Antibody substitutions against a Planctomycetota HMA domain-containing protein

The target, an HMA domain-containing protein from a Planctomycetota bacterium: MLRYAVSNLGPETSQGNQEKLLAALRTVEGIKDISLTPAQKEITFNINGPEPKVKVLHAACATAGFTLGNRM

The starting antibody Fv: VH: QVQLQQSGSEMARPGASVKLPCKASGDTLTNFFSHWVKQRHGHGPEWIGNIIPFINFANYAEKFKNKVTLTVDRSSRTVYMHLSRLTSEDSAVYYCTRDYVQIEYTYWGQGTSLTVSS VL: DILMTQTPLSLPVSLGDQASISCRSSQNPLESDGVYDIEWYLQRPGQSPKLLIYKTSDLDSGVPDRFSGSGSGTDFTLKISRVEAEDLGIYYCFQEGLFYGTFGGGTKLEIK

Predicted structure:
Amino acid sequence: MLRYAVSNLGPETSQGNQEKLLAALRTVEGIKDISLTPAQKEITFNINGPEPKVKVLHAACATAGFTLGNRM
Amino acid sequence: QVQLQQSGSEMARPGASVKLPCKASGDTLTNFFSHWVKQRHGHGPEWIGNIIPFINFANYAEKFKNKVTLTVDRSSRTVYMHLSRLTSEDSAVYYCTRDYVQIEYTYWGQGTSLTVSS
Amino acid sequence: DILMTQTPLSLPVSLGDQASISCRSSQNPLESDGVYDIEWYLQRPGQSPKLLIYKTSDLDSGVPDRFSGSGSGTDFTLKISRVEAEDLGIYYCFQEGLFYGTFGGGTKLEIK
Repeated sequence: MLRYAVSNLGPETSQGNQEKLLAALRTVEGIKDISLTPAQKEITFNINGPEPKVKVLHAACATAGFTLGNRM
Repeated sequence: QVQLQQSGSEMARPGASVKLPCKASGDTLTNFFSHWVKQRHGHGPEWIGNIIPFINFANYAEKFKNKVTLTVDRSSRTVYMHLSRLTSEDSAVYYCTRDYVQIEYTYWGQGTSLTVSS
Repeated sequence: DILMTQTPLSLPVSLGDQASISCRSSQNPLESDGVYDIEWYLQRPGQSPKLLIYKTSDLDSGVPDRFSGSGSGTDFTLKISRVEAEDLGIYYCFQEGLFYGTFGGGTKLEIK
């Protein structure tokens, strides 16, 4: 299981924007079991096959209006 | 092995526009990103920008923002680089690349030699 | 914008020599996954650049182990333990950021 900070995800993030982030992350091949934890400003997921390149995770978050931070 | 297909040579007049294709034989528009690189004769390579077709996301170096547009045609499964308002400074070899998200290898096209002259 | 400063510009060698090429980034290029995503390419005349090293130190498939990469922070190095004729050409470092990339200026490895 991998864990990343998402600096502009928080308890105030609307359900619609959270769904947009989930939808964008689901387009990334090689990750599954995606979970958002807005209270912690984090996302988690499991790897399916080789680990996807991190720049693709950054780009997916960015299309939904979110900034991927560091792996924890 | 993925092979990227680019046109070998393109010619254009100043002020015109061109559309340079980049396609992978036998592949789909799946999880990859595609960089474009300019190299003038006798110079080092310059990064132009990239496109991530599966999330419809493109970025450009500041120098190229008003010169270049990257698109994908899903029916032909082709990434295109559009160059506008051509000048002689646009004469160069243009490479496309592909980085598949779960593969640590970068695939390079052989390049398109663009000549802009009157 | 991020700059990649590559030295030397020209590196004359004899075959069998060791060679070392340096690349300095204007900003720390550490990625969110804790990896320095620095690549090294060799370009021979009339050819596209060929990837040698990715993630600072990982050799691309088929690249001889006389090539090695290292670095952290802002300073990165490519080394060749024993230069062979096929190693001659222009070497470029490349930093790929999230939304942009930058090549170094190049180092010509040539026979003195």

The site centers on a target helix bearing V54, K55, V56, H58, A59, A62 and T63. Beside it lie helical T27, strand residue Y4, and loops carrying E29, N48 to K53, and G69 to R71. Numbering is sequential along each chain. All structures and binding outcomes here are computed, not measured. Each variant is compared with the working design, the best so far.

1. What follows from heavy-chain N to K at position 31 (CDR-H1) and Y to W at position 100 (CDR-H3)? Result: Predicted affinity is essentially unchanged, and neither is kept. K31 trades hydrogen bonds to the backbone of target T27 and E29 for a salt bridge with E29. Position 100 bonds to target K53 through its backbone, which either aromatic residue can supply.

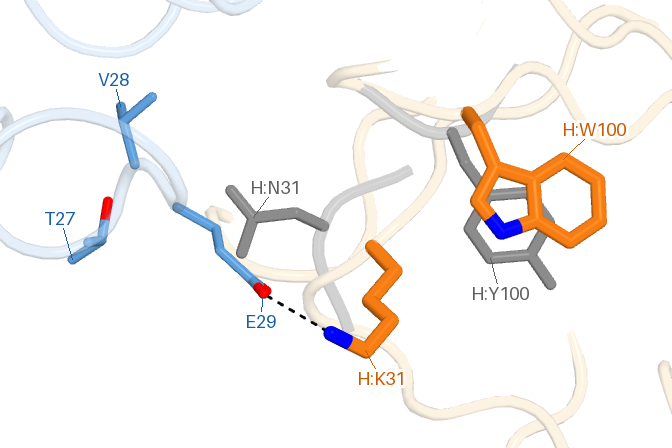
Heavy-chain N31K and Y100W, with target T27, V28 and E29; old side chains are gray, new ones orange and target residues blue. Each close-up shows one of several predicted models, with close polar atoms joined by dashes; only those that persist from model to model count as bonds in the text.

2. How does heavy-chain Y to F at position 105 (CDR-H3) fare? Result: The predicted effect is negative. Y105 only grazes target K53, and F105 makes no lasting contact. Heavy-chain V101 also loses its backbone bond with K53, so the missing hydroxyl may help shape the loop.

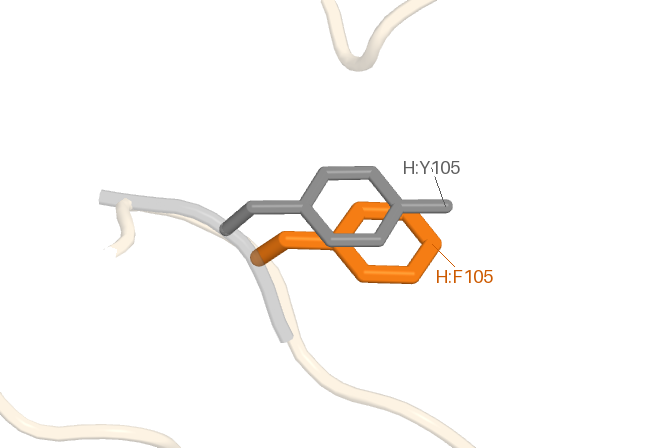
Heavy-chain Y105F, with no target residue near enough to draw.

3. What about heavy-chain Q to M at position 102 and E to L at position 104, both in CDR-H3? Result: The pair is predicted to impair binding. Q102 hydrogen-bonds to the backbone of target N48 and P50, whereas M102 merely rests against P50. L104 loses a faint contact with target K53. Removing polar groups beside this loop probably costs, though neither substitution is isolated.

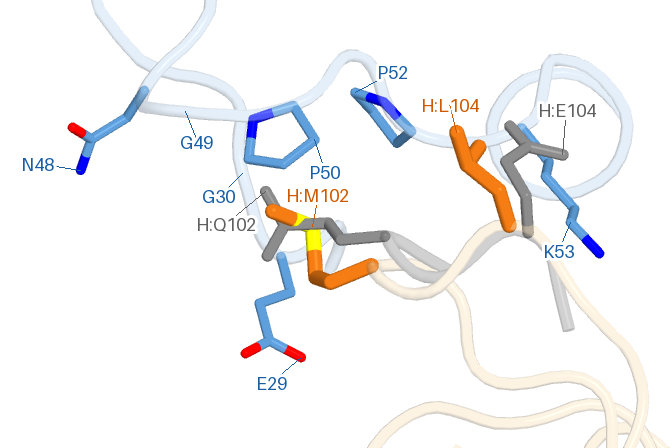
Heavy-chain Q102M and E104L, with target E29, N48, P50 and K53.

4. What comes of heavy-chain V to W at position 101 (CDR-H3) with light-chain E to I at position 31 (CDR-L1)? Result: Predicted affinity decreases. In the working design, V101 lies against target V56 and E31 brushes target V54 and H58. The variant has no reliable pose, so crowding by tryptophan is only a guess.

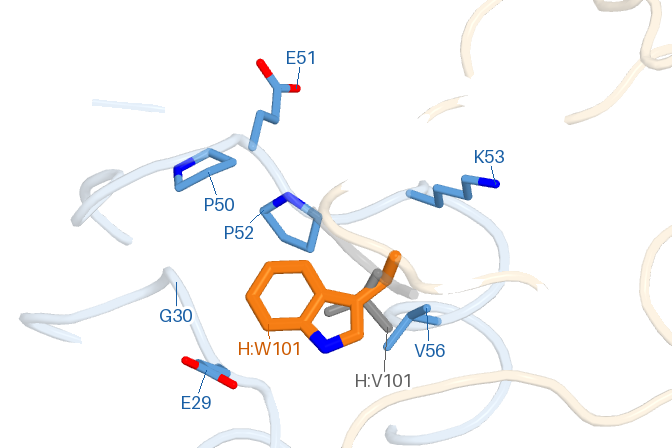
Heavy-chain V101W, with target P52, K53 and V56.

5. What do heavy-chain F to T at position 54 and F to N at position 57 do in CDR-H2? Result: The predicted effect is strongly negative. F54 covers target T27 and V56, while F57 covers A59, A62 and T63. No dependable pose emerges, but small polar residues would plausibly leave this largely nonpolar surface exposed.

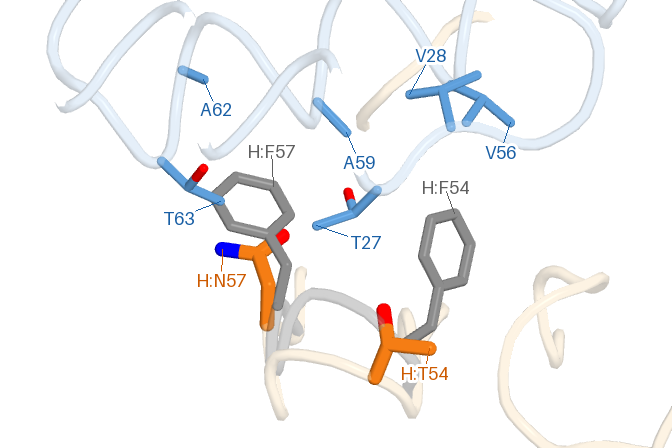
Heavy-chain F54T and F57N laid onto the earlier design's pose, with target T27, V56, A59, A62 and T63.

6. How do heavy-chain I to M at position 55 (CDR-H2) and D to Y at position 99 (CDR-H3) fare? Result: Predicted affinity decreases sharply. I55 sits against target A59 and T63, and D99 is just within reach of target K53. The variant's placement is too uncertain to trace the loss to either substitution.

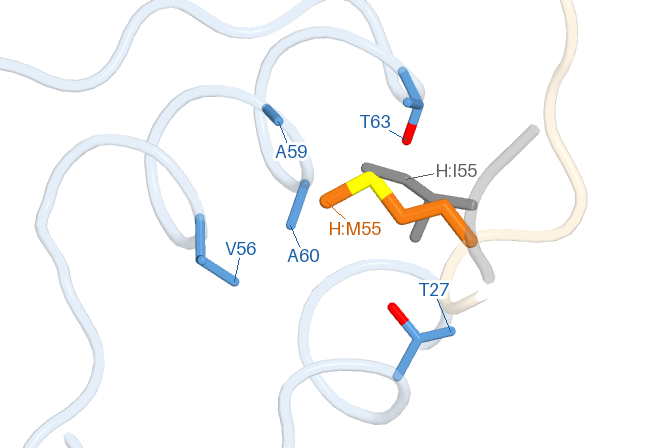
Heavy-chain I55M, with target A59, A60 and T63.

7. What about heavy-chain I to L at position 55? Result: This is predicted to improve binding, and the variant becomes the working design. L55 contacts target A59 and A60 instead of A59 and T63, and heavy-chain V101 now reaches target P52. Leucine branches farther from the backbone, which may fit the flat alanine patch better.

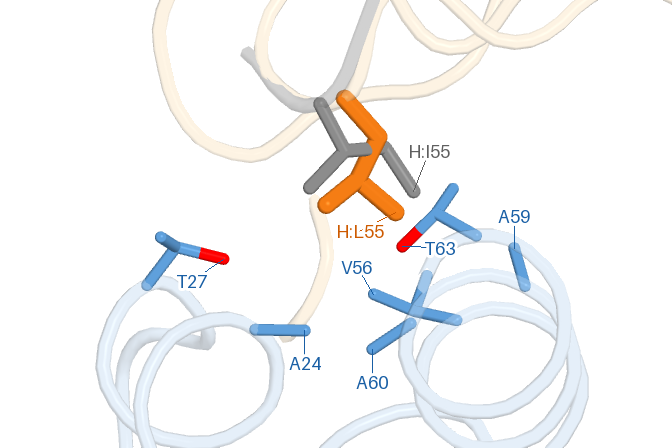
Heavy-chain I55L, with target A59, A60 and T63.

8. What follows from light-chain E to Y at position 96 (CDR-L3)? Result: The predicted effect is negative. Both side chains lie against target K55, but only glutamate forms a salt bridge. The lost charge pairing is the likely cost.

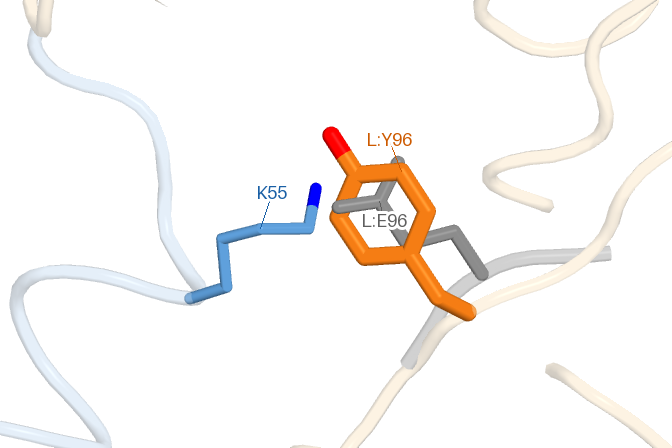
Light-chain E96Y, with target K55.

9. How do heavy-chain F to Y at position 33 (CDR-H1) and Q to Y at position 102 fare? Result: Together they are predicted to impair binding. F33 touches target K53, K55 and V56, but Y33 here touches only K55. Y102 retains contact with target P50 but loses E29 and glutamine's hydrogen bonds. Either loss could matter.

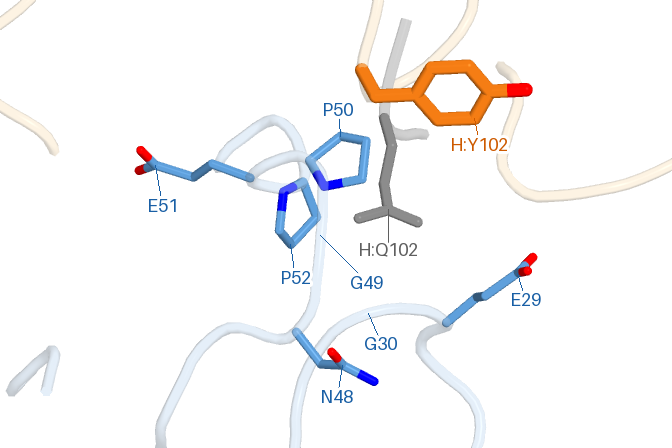
Heavy-chain Q102Y, with target E29, N48 and P50.

10. What does heavy-chain D to E at position 99 do? Result: Predicted affinity decreases. The longer acid gains salt bridges with target K53 and K55, yet heavy-chain F33 loses K53 and F57 loses target A59. The new charge pairs may come at the expense of neighboring packing.

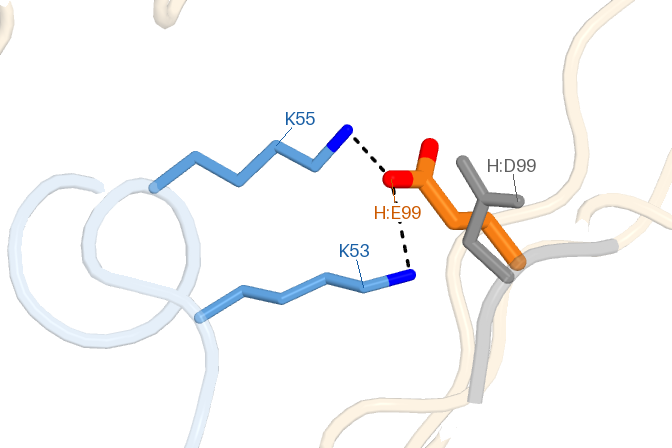
Heavy-chain D99E, with target K53 and K55.

11. What comes of light-chain E to P at position 96 and L to N at position 98, both in CDR-L3? Result: They are predicted to impair binding severely. P96 gives up the packing and salt bridge with target K55. N98 gains a hydrogen bond to target H58 but loses leucine's contact with A59. Proline may also distort the loop, though the two effects cannot be separated.

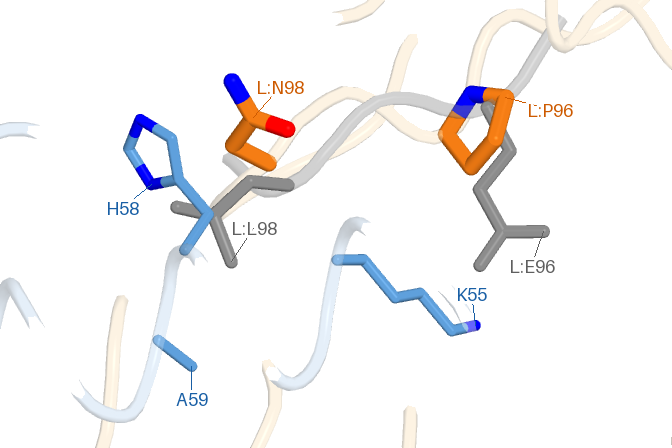
Light-chain E96P and L98N, with target K55, H58 and A59.

12. How does heavy-chain Q to Y at position 102 fare alone? Result: The predicted effect is negative. The ring spreads across target E29, P50, E51 and P52 and bonds to the E29 backbone. However, the bonds to N48 and P50 disappear, as does heavy-chain I103's bond to target K53. Broader contact apparently does not replace them.

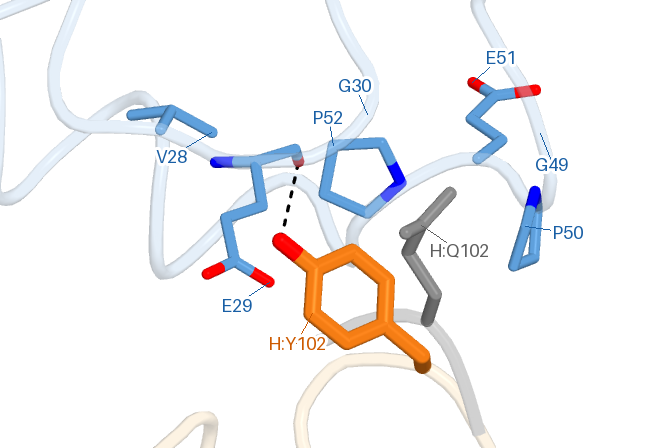
Heavy-chain Q102Y, with target E29, P50, E51 and P52.

13. What about heavy-chain F to Y at position 33 with light-chain E to D at position 31? Result: Predicted affinity increases, and both enter the working design. Y33 keeps target K53 and V56 but releases K55. Where E31 hardly made contact, D31 rests on target V54, forms a salt bridge with K55 and hydrogen-bonds to H58. The shorter acid seems well placed, but the gain belongs to the pair.

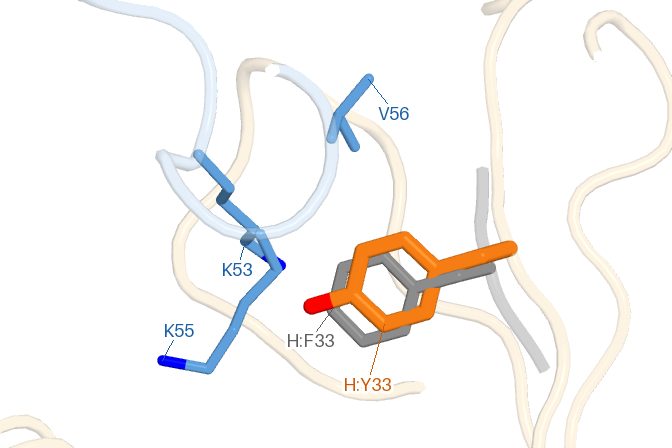
Heavy-chain F33Y, with target K53, K55 and V56.

14. What follows from heavy-chain D to E at position 99 with light-chain D to N at position 33 (CDR-L1)? Result: The predicted effect is strongly negative. D99 now pairs with target K53, and E99 adds K55. N33 stays against target V54 and adds hydrogen bonds to Y4 and R71, while light-chain D31 loses its bond to target H58. These contacts do not explain so large a drop.

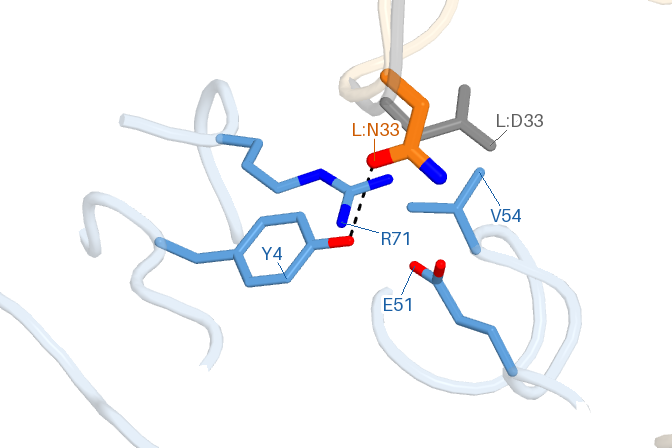
Light-chain D33N, with target Y4, V54 and R71.

15. How does heavy-chain V to A at position 101 fare? Result: It is predicted to impair binding. Alanine preserves the backbone bond with target K53 and the contact with V56, but no longer reaches P52. Valine's extra methyl groups probably fill that space.

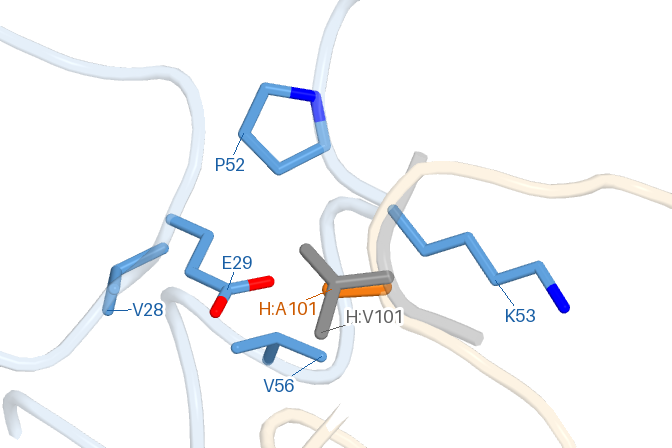
Heavy-chain V101A, with target P52, K53 and V56.

16. What do heavy-chain D to E at position 99 and Y to D at position 100 do? Result: Predicted affinity decreases steeply. Position 99 keeps its salt bridge with target K53, and position 100 its backbone bond to it. Heavy-chain N31 loses a bond to the target E29 backbone, which hardly accounts for the decline. Adjacent acids or the missing ring might unsettle CDR-H3.

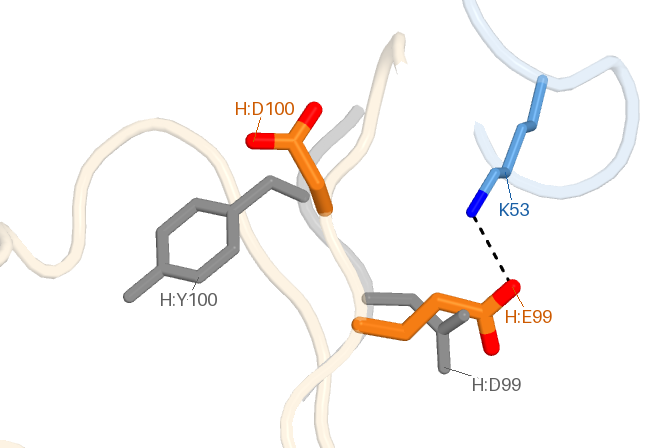
Heavy-chain D99E and Y100D, with target K53.

17. What does heavy-chain Q to Y at position 102 do in the present working design? Result: The predicted effect is negative. Y102 touches target E29 and P50, as glutamine does, but makes no hydrogen bonds to the N48 and P50 backbone. This again suggests that the amide matters.

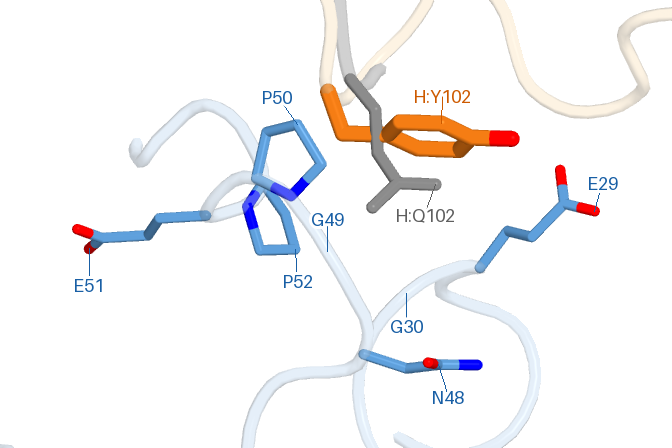
Heavy-chain Q102Y, with target E29, N48 and P50.

18. How does light-chain D to T at position 33 fare? Result: The predicted effect is neutral, and D33 stays. Threonine keeps target V54 and adds R71, while several contacts elsewhere lapse, including light-chain D31's bond to target H58. A negative charge seems dispensable here.

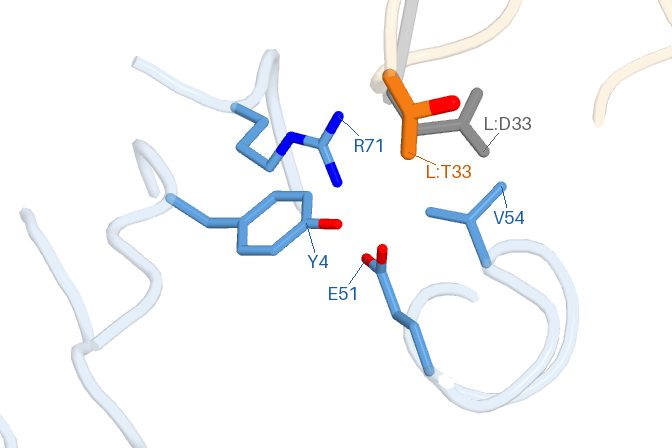
Light-chain D33T, with target V54 and R71.

The best design is variant 13, carrying heavy-chain F33Y and I55L and light-chain E31D. Its interface is confidently modelled, and its predicted binding is far better than at the start.

Its sequence: VH: QVQLQQSGSEMARPGASVKLPCKASGDTLTNFYSHWVKQRHGHGPEWIGNIIPFLNFANYAEKFKNKVTLTVDRSSRTVYMHLSRLTSEDSAVYYCTRDYVQIEYTYWGQGTSLTVSS VL: DILMTQTPLSLPVSLGDQASISCRSSQNPLDSDGVYDIEWYLQRPGQSPKLLIYKTSDLDSGVPDRFSGSGSGTDFTLKISRVEAEDLGIYYCFQEGLFYGTFGGGTKLEIK

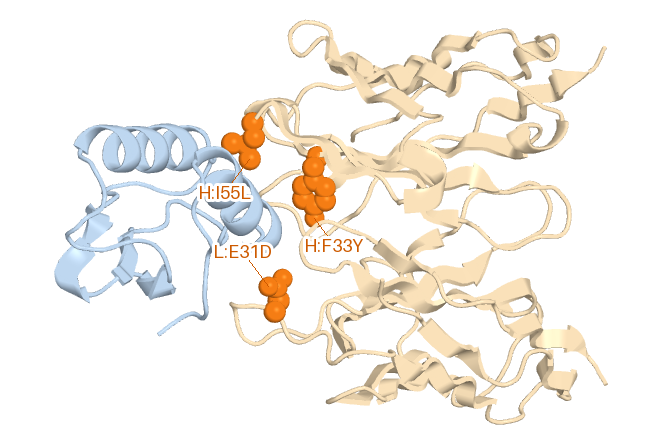
The final complex, with the target pale blue, the binder pale orange and side chains that differ from the start as orange spheres.

What does this target want? The predictions favor hydrophobic cover from target T27 and V56 to T63, supplied by heavy-chain F54, L55 and F57, with an aromatic residue at heavy-chain 33 and light-chain L98 and F99 around target H58. Along the target loop from N48 to K53, they favor heavy-chain valine at 101, glutamine at 102 and backbone hydrogen bonds from CDR-H3, with Y105 retained nearby.

For the target's lysines, they favor acids of the right reach. Heavy-chain D99 pairs with K53, and light-chain D31 and D37 pair with K55. Light-chain E96 also holds K55, in the final model through packing and a backbone bond, while light-chain S32 hydrogen-bonds to target H58, G69 and R71.

The predictions disfavor lengthening heavy-chain D99, shrinking V101, replacing Q102 with tyrosine, making both CDR-H2 phenylalanines small and polar, or removing the acid at light-chain 96. An added salt bridge or hydrogen bond does not by itself raise predicted affinity.